The helical face of the flagellar protein FlaF from Magnetospirillum poses a problem of mixed chemistry. It offers leucine, isoleucine and phenylalanine side chains for burial, but acidic residues lie among them, so a binder has to cover the nonpolar surface without stranding carboxylates away from water or polar partners.

Target sequence: MRQPASPYGAYERMQATGLKGRAGEAMAFVRAANALEAACRAPVSRAILDNALKRNQKLWTLVQIEVTAPDHPLPAPIRANLLDLSRFVDHQTIKALSSGRPDDARCLIEIDREIAAGLMA

Starting nanobody: DVQLVESGGGLVQAGGSLRLSCAASGFTILIYNMYWGRQAPGKGREWVSGIRLGGGSTAYASSVKGRFTISRDNAKNTLYLQMNNLKPEDTALYYCAKEHLFFPGVIDYWGQGTQVTVSS

Computed backbone of the complex, before any changes:
Amino acid sequence: MRQPASPYGAYERMQATGLKGRAGEAMAFVRAANALEAACRAPVSRAILDNALKRNQKLWTLVQIEVTAPDHPLPAPIRANLLDLSRFVDHQTIKALSSGRPDDARCLIEIDREIAAGLMA
Amino acid sequence: DVQLVESGGGLVQAGGSLRLSCAASGFTILIYNMYWGRQAPGKGREWVSGIRLGGGSTAYASSVKGRFTISRDNAKNTLYLQMNNLKPEDTALYYCAKEHLFFPGVIDYWGQGTQVTVSS
Repeated sequence: MRQPASPYGAYERMQATGLKGRAGEAMAFVRAANALEAACRAPVSRAILDNALKRNQKLWTLVQIEVTAPDHPLPAPIRANLLDLSRFVDHQTIKALSSGRPDDARCLIEIDREIAAGLMA
Repeated sequence: DVQLVESGGGLVQAGGSLRLSCAASGFTILIYNMYWGRQAPGKGREWVSGIRLGGGSTAYASSVKGRFTISRDNAKNTLYLQMNNLKPEDTALYYCAKEHLFFPGVIDYWGQGTQVTVSS
């Protein structure tokens, strides 16, 4: 299970991911992140926050379906990370919907922005 | 701005214990794979331990398994390495590292490290 850490090679490995050219998909994550961020600004509306969380949940359900498809072109370690991340998103979304607290939603913004950045590369 | 700041190193006698901390800022450690590595004098960098994103599983190099424990405190955004039964061969500069979310095995950021010296 130990993955070798590469202390040096960020750019050397970006090109191996197969994520290049997915800018249209990246915009869905940008919009989801922006909606969540706006929903977290005071004054917080519970209805607006719940709506942003549910829309983000639908996006991540599509991620789960896509990365589990038998012929998905992404490398297996990336698919495993995305799948684990999608399960975290599911858990954290349920927590945020239950609590109504923006603090429980903030990490979802960071996740969406990281996905968007990776897809735009 | 992303920073990783290690602390908790020092001089310790063989058989002793230390706990290293890695305080992270500018990102949420829970959502990334995080690692401890070390570099002994005159040697290359060695992977020591890792913890998967989302509070997932942990893994250890065979040389430290059973003696070292990686953990994280998500509220403090801090990664830890509990080192027990230290040996002189554990002497090294210890650093934490953040893996890129999309590029497995690729380290985005790493700290300057904290020195651990184990005397016989």

All structures and outcomes here were computed rather than measured, and real binding may differ. Numbering runs sequentially along each chain, and residues belong to the binder unless assigned to FlaF or the target. The starting nanobody served as the first lead.

## Mutant 1

Tyr32Asn+Ser57Tyr+Glu99Val+Ile107Leu altered all three CDR loops. Tyr32 had hydrogen-bonded to FlaF Glu110 and Glu114, also resting against the latter. Glu99 and Ile107 had only grazed target Asn81 and Ala5, respectively, and Ser57 had no consistent partner. With these mutations, the binder's predicted hold loosened. No reliable pose emerged; losing the tyrosine's contacts was a plausible cause, though not an isolated one.

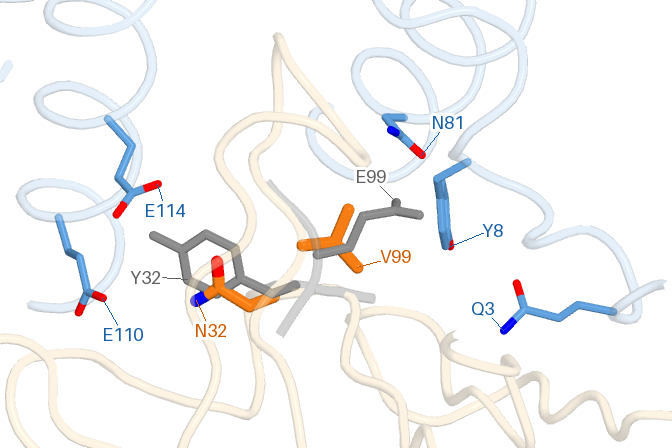
Tyr32Asn and Glu99Val near FlaF Asn81, Glu110 and Glu114, with old side chains gray, new ones orange and target residues blue. These views use one predicted model apiece and draw its polar contacts as dashes; the text goes by what most predictions agree on, which may be fewer bonds.

## Mutant 2

Ile31Phe enlarged a CDR1 residue that had nestled against FlaF Phe88, Glu110 and Ile111. For this binder, the mutation was predicted to hinder binding. The complex could not be placed with confidence, but the spot may have suited a compact branched chain better than a rigid ring.

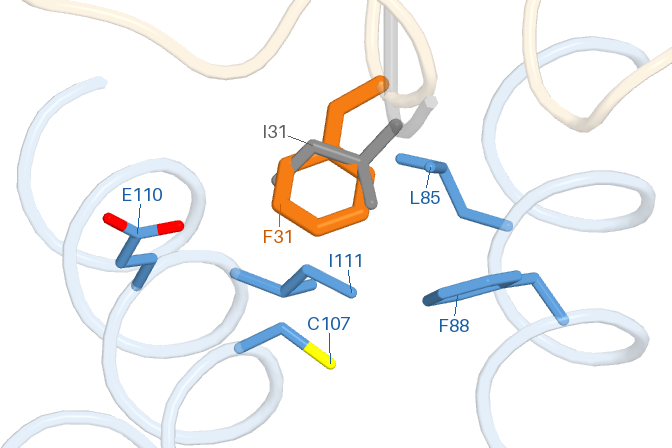
Ile31Phe beside FlaF Phe88, Glu110 and Ile111.

## Mutant 3

Leu101Ala trimmed a CDR3 side chain that had leaned on FlaF Leu85 and Glu114. In the modelled complex, this was an affinity-reducing change. The new contacts were uncertain, although a lone methyl presumably buried too little of the surface that leucine had covered.

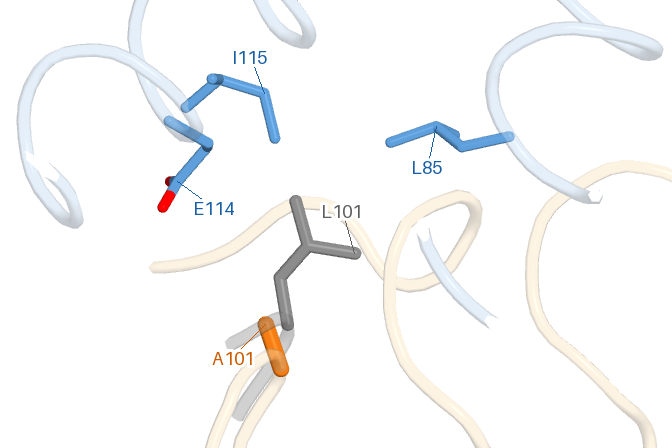
Leu101Ala near FlaF Leu85, Glu114 and Ile115.

## Mutant 4

Phe102Trp expanded a CDR3 ring that had touched FlaF Leu19, Ile115 and Gly118. The computed hold tightened, and this mutant became the current lead. Tryptophan kept those partners and reached target Ile78 and Leu119. Lacking a side chain, FlaF Gly118 probably left room for the indole to settle among nonpolar neighbors.

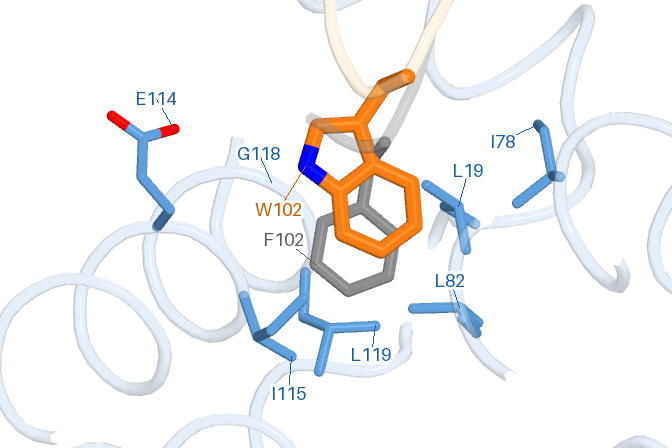
Phe102Trp among FlaF Leu19, Ile78, Ile115, Gly118 and Leu119.

## Mutant 5

Leu53Phe replaced a CDR2 leucine lying against FlaF Asn81, Asp84 and Leu85. It hindered predicted binding relative to the current lead. The ring met target Asp84 and Phe88 in a shifted pose. Nonpolar contacts formed elsewhere, but Asn33 and Arg52 lost their hydrogen bonds to FlaF Asn81, and Tyr32 no longer rested on target Glu114. Those losses may have outweighed the gains in this background.

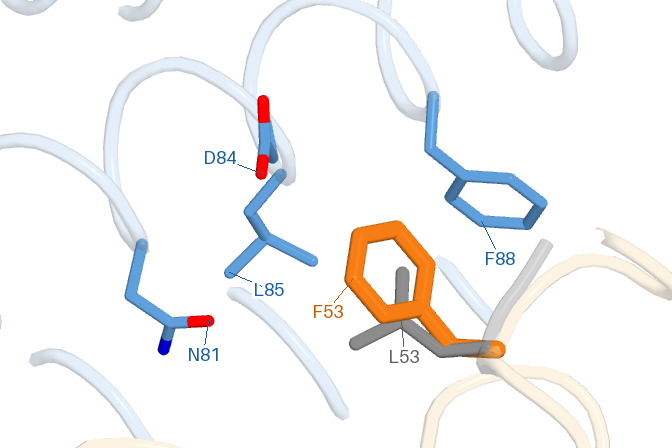
Leu53Phe near FlaF Asn81, Asp84, Leu85 and Phe88, with the old binder superimposed on the new pose.

## Mutant 6

Tyr32Glu exchanged the CDR1 tyrosine that, in the current lead, lay against FlaF Glu114 and hydrogen-bonded to it. The variant was computed to reduce affinity. Its new carboxylate sat close to that same glutamate, suggesting charge repulsion. The binder also moved, separating Ile31 from target Glu110 and breaking Thr28's backbone hydrogen bond to that residue.

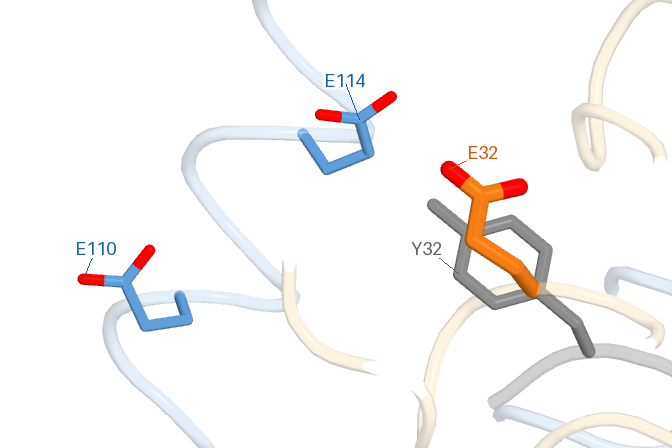
Tyr32Glu beside FlaF Glu110 and Glu114.

## Mutant 7

Phe27Leu+Leu30Phe+Ile31Glu+Asn33Leu rewrote much of CDR1. Phe27 had brushed FlaF Glu110, Leu30 had met target Phe88, Ile31 had contacted target Glu110 and Ile111, and Asn33 had hydrogen-bonded to FlaF Asn81. The predicted grip loosened sharply, leaving no trustworthy pose. An acid beside FlaF Glu110 was a likely liability, but the other mutations could have contributed.

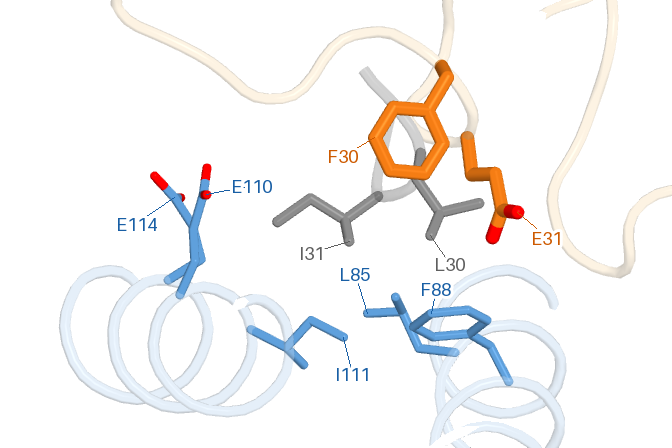
Ile31Glu and Leu30Phe near FlaF Phe88, Glu110 and Ile111, overlaid on the earlier lead's pose.

## Mutant 8

Asn33Asp+Arg52Val+Pro104Met+Tyr109Leu spanned all three loops. Asn33 and Arg52 had hydrogen-bonded to FlaF Asn81, and Arg52 had formed a salt bridge with target Asp84. Pro104 had rested on FlaF Pro77 and Ile78, while Tyr109 had no lasting contact. Together, the mutations were expected to hinder binding severely. The pose was unresolved, but removing a positive charge while adding a negative one probably suited this acidic surface poorly.

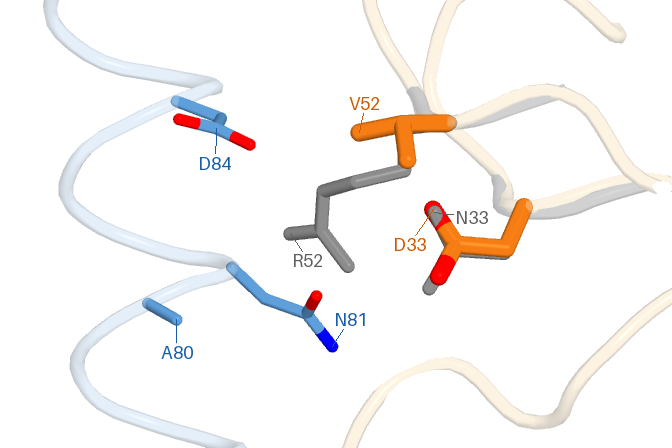
Arg52Val and Asn33Asp near FlaF Asn81 and Asp84, overlaid on the earlier lead's pose.

## Mutant 9

Leu53His revisited the CDR2 contact with FlaF Asn81, Asp84 and Leu85. Modelled affinity fell. Histidine retained only target Asp84, and the binder shifted, gaining some nonpolar contacts while losing the hydrogen bonds from Tyr32 to FlaF Glu114 and from Asn33 to FlaF Asn81. A polar ring may have been a poor cover for target Leu85.

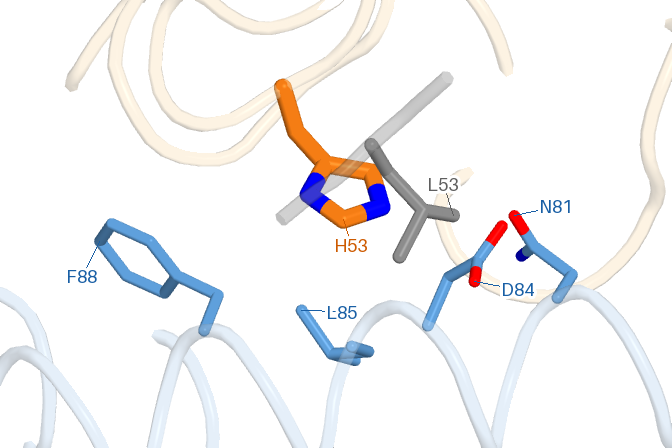
Leu53His near FlaF Asn81, Asp84, Leu85 and Phe88.

## Mutant 10

Thr28Asn+Trp102Gln changed both a CDR1 threonine hydrogen-bonded to FlaF Glu110 and the tryptophan covering the patch around target Ile115 and Gly118. The computed hold became much looser. No dependable pose was obtained. Placing a polar amide on that greasy patch seemed costly, although its effect could not be separated from that of Thr28Asn.

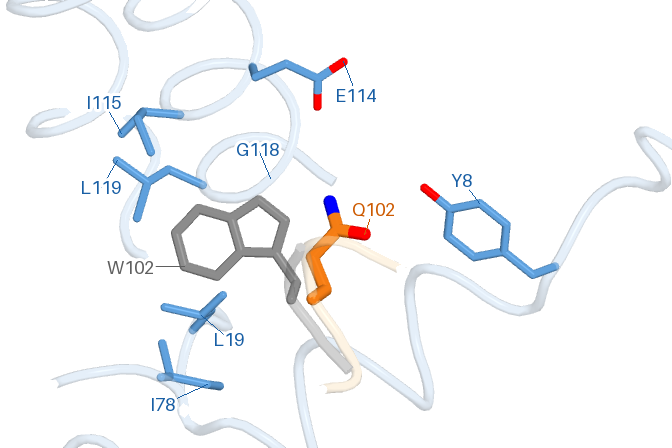
Trp102Gln near FlaF Ile78, Ile115, Gly118 and Leu119, overlaid on the earlier lead's pose.

## Mutant 11

Ile31Pro replaced the CDR1 isoleucine touching FlaF Glu110 and Ile111. It greatly hindered predicted binding, and no new contacts could be assigned reliably. Proline restricts the backbone and lacks an amide hydrogen, so it may have distorted the loop as well as removing isoleucine's packing.

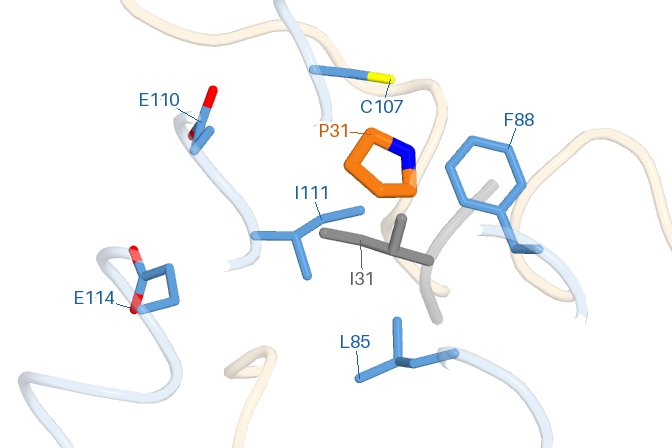
Ile31Pro near FlaF Phe88, Glu110 and Ile111.

## Mutant 12

Trp102Leu shrank the residue spanning FlaF Leu19, Ile78, Ile115, Gly118 and Leu119. This was predicted to be an affinity-enhancing change, and it entered the current lead. Leucine touched target Ile78, Leu82, Ile115 and Gly118. As the pose adjusted, Ile31, Leu53 and Leu101 gained FlaF Cys107, Phe88 and Ile111, respectively, while hydrogen bonds from Tyr32 to target Glu114 and Asn33 to target Asn81 disappeared. Better nonpolar seating across the interface apparently mattered more than bulk at one position.

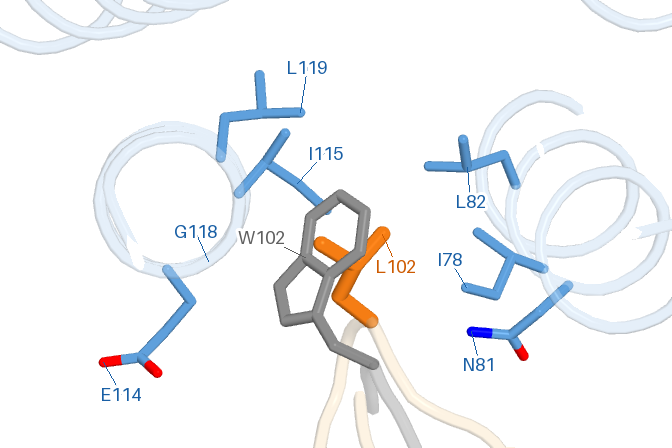
Trp102Leu among FlaF Ile78, Leu82, Ile115 and Gly118.

## Mutant 13

Leu30Glu+Arg52Ser+Leu53Ile+Leu102Ile altered two leucines touching FlaF Phe88, the arginine paired with target Asp84, and the newly installed CDR3 leucine. The modelled hold weakened greatly. Glu30 still met FlaF Phe88, and Ile53 touched target Leu85 and Phe88, but Ser52 made no salt bridge. Ile102 gained a backbone hydrogen bond to FlaF Asn81 yet packed only against target Ile115. Lost charge pairing and poorer nonpolar coverage probably shared the blame.

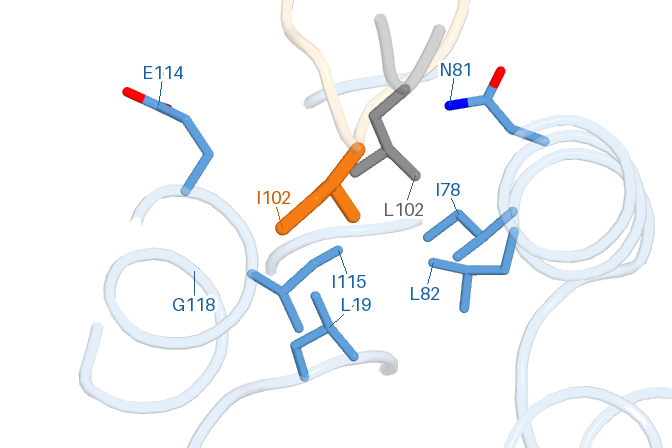
Leu102Ile near FlaF Ile78, Asn81, Leu82 and Ile115.

## Mutant 14

Phe27Leu+Leu30Met changed CDR1 residues that had skimmed FlaF Glu110 and rested on target Phe88, respectively. The pair helped predicted binding and was carried forward. Leu27 remained peripheral, whereas Met30 spanned FlaF Phe88 and Cys107, and Leu102 picked up target Leu119. Methionine's flexible reach offered a reasonable explanation, though neither mutation was tested alone.

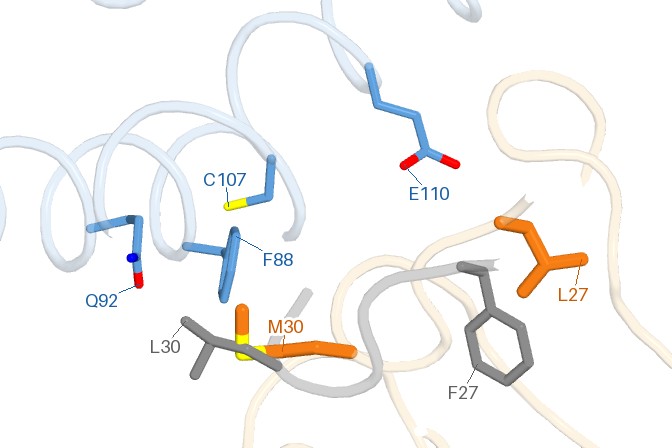
Leu30Met and Phe27Leu near FlaF Phe88, Cys107 and Glu110.

## Mutant 15

Pro104Leu replaced the CDR3 proline seated against FlaF Pro77, Ile78 and Asn81. The variant strongly reduced computed affinity. Leucine kept the other two partners but lost target Ile78, as did Phe103, and Leu102 parted from FlaF Leu119. The spread of these losses suggested that proline had held the loop in shape for its neighbors.

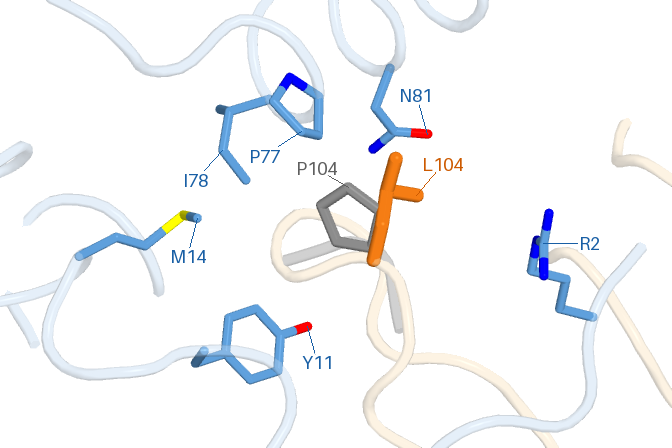
Pro104Leu beside FlaF Pro77, Ile78 and Asn81.

## Mutant 16

Leu53Phe+Gly55Glu+Ser57Gly+Leu102Phe combined CDR2 and CDR3 changes. Leu53 had contacted FlaF Leu85 and Phe88, and Leu102 had covered target Leu82, Ile115, Gly118 and Leu119. Gly55 had no stable partner, and Ser57 had merely brushed FlaF Met1. The predicted hold tightened, making this the current lead.

In a shifted pose, both rings kept the leucines' partners, with Phe53 adding FlaF Asp84 and Phe102 adding target Ile78. Phe103 traded target Met14 and Leu19 for Ala121, while Glu55 and Gly57 made no persistent contact. Leu53Phe had fared worse alone, and Phe102 had earlier been surpassed, so their value probably depended on the surrounding sequence and pose.

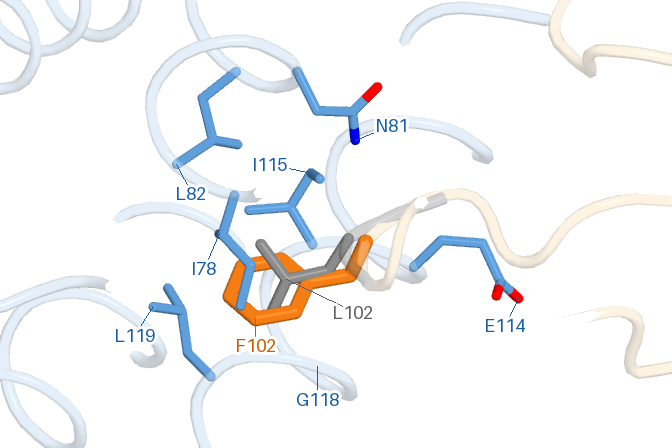
Leu102Phe among FlaF Ile78, Leu82, Ile115, Gly118 and Leu119.

## The resulting design

Mutant 16 was the best overall, with a confidently modelled interface and far better predicted binding than the start. It carried Phe27Leu+Leu30Met+Leu53Phe+Gly55Glu+Ser57Gly, position 102 having returned to phenylalanine.

Final sequence: DVQLVESGGGLVQAGGSLRLSCAASGLTIMIYNMYWGRQAPGKGREWVSGIRFGEGGTAYASSVKGRFTISRDNAKNTLYLQMNNLKPEDTALYYCAKEHLFFPGVIDYWGQGTQVTVSS

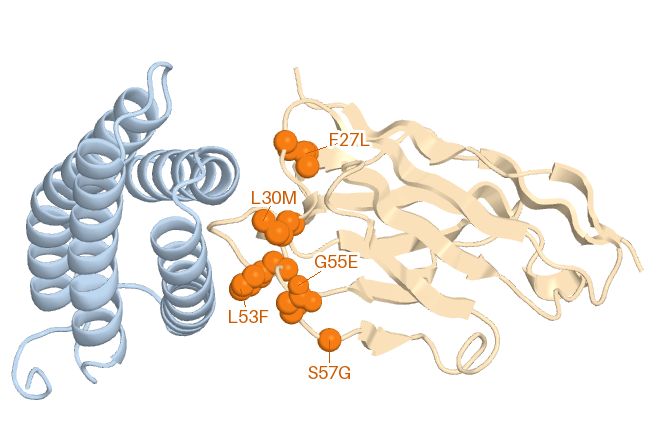
The final complex, with FlaF pale blue, the binder pale orange and side chains differing from the start as orange spheres.

## What FlaF asked of a binder

The predictions favored broad nonpolar coverage. In CDR3, that meant leucine at 101, a hydrophobic residue at 102 over FlaF Ile115 and Gly118, and proline at 104, with Phe103 alongside on target Ile78. Phenylalanine, tryptophan and leucine each served at 102, with no simple rule of size. Around FlaF Phe88, the preferred set was methionine at 30, isoleucine at 31 and, depending on context, leucine or phenylalanine at 53.

At the acids, the favored design kept polar partners: Thr28 and Tyr32 for FlaF Glu110, and Arg52 for target Asp84. The predictions argued against glutamate at 32, phenylalanine or proline at 31, histidine at 53, alanine at 101 and leucine at 104. Less directly, the combined mutants cautioned against a polar residue at 102, acids at 30, 31 or 33, and giving up the Arg52 salt bridge.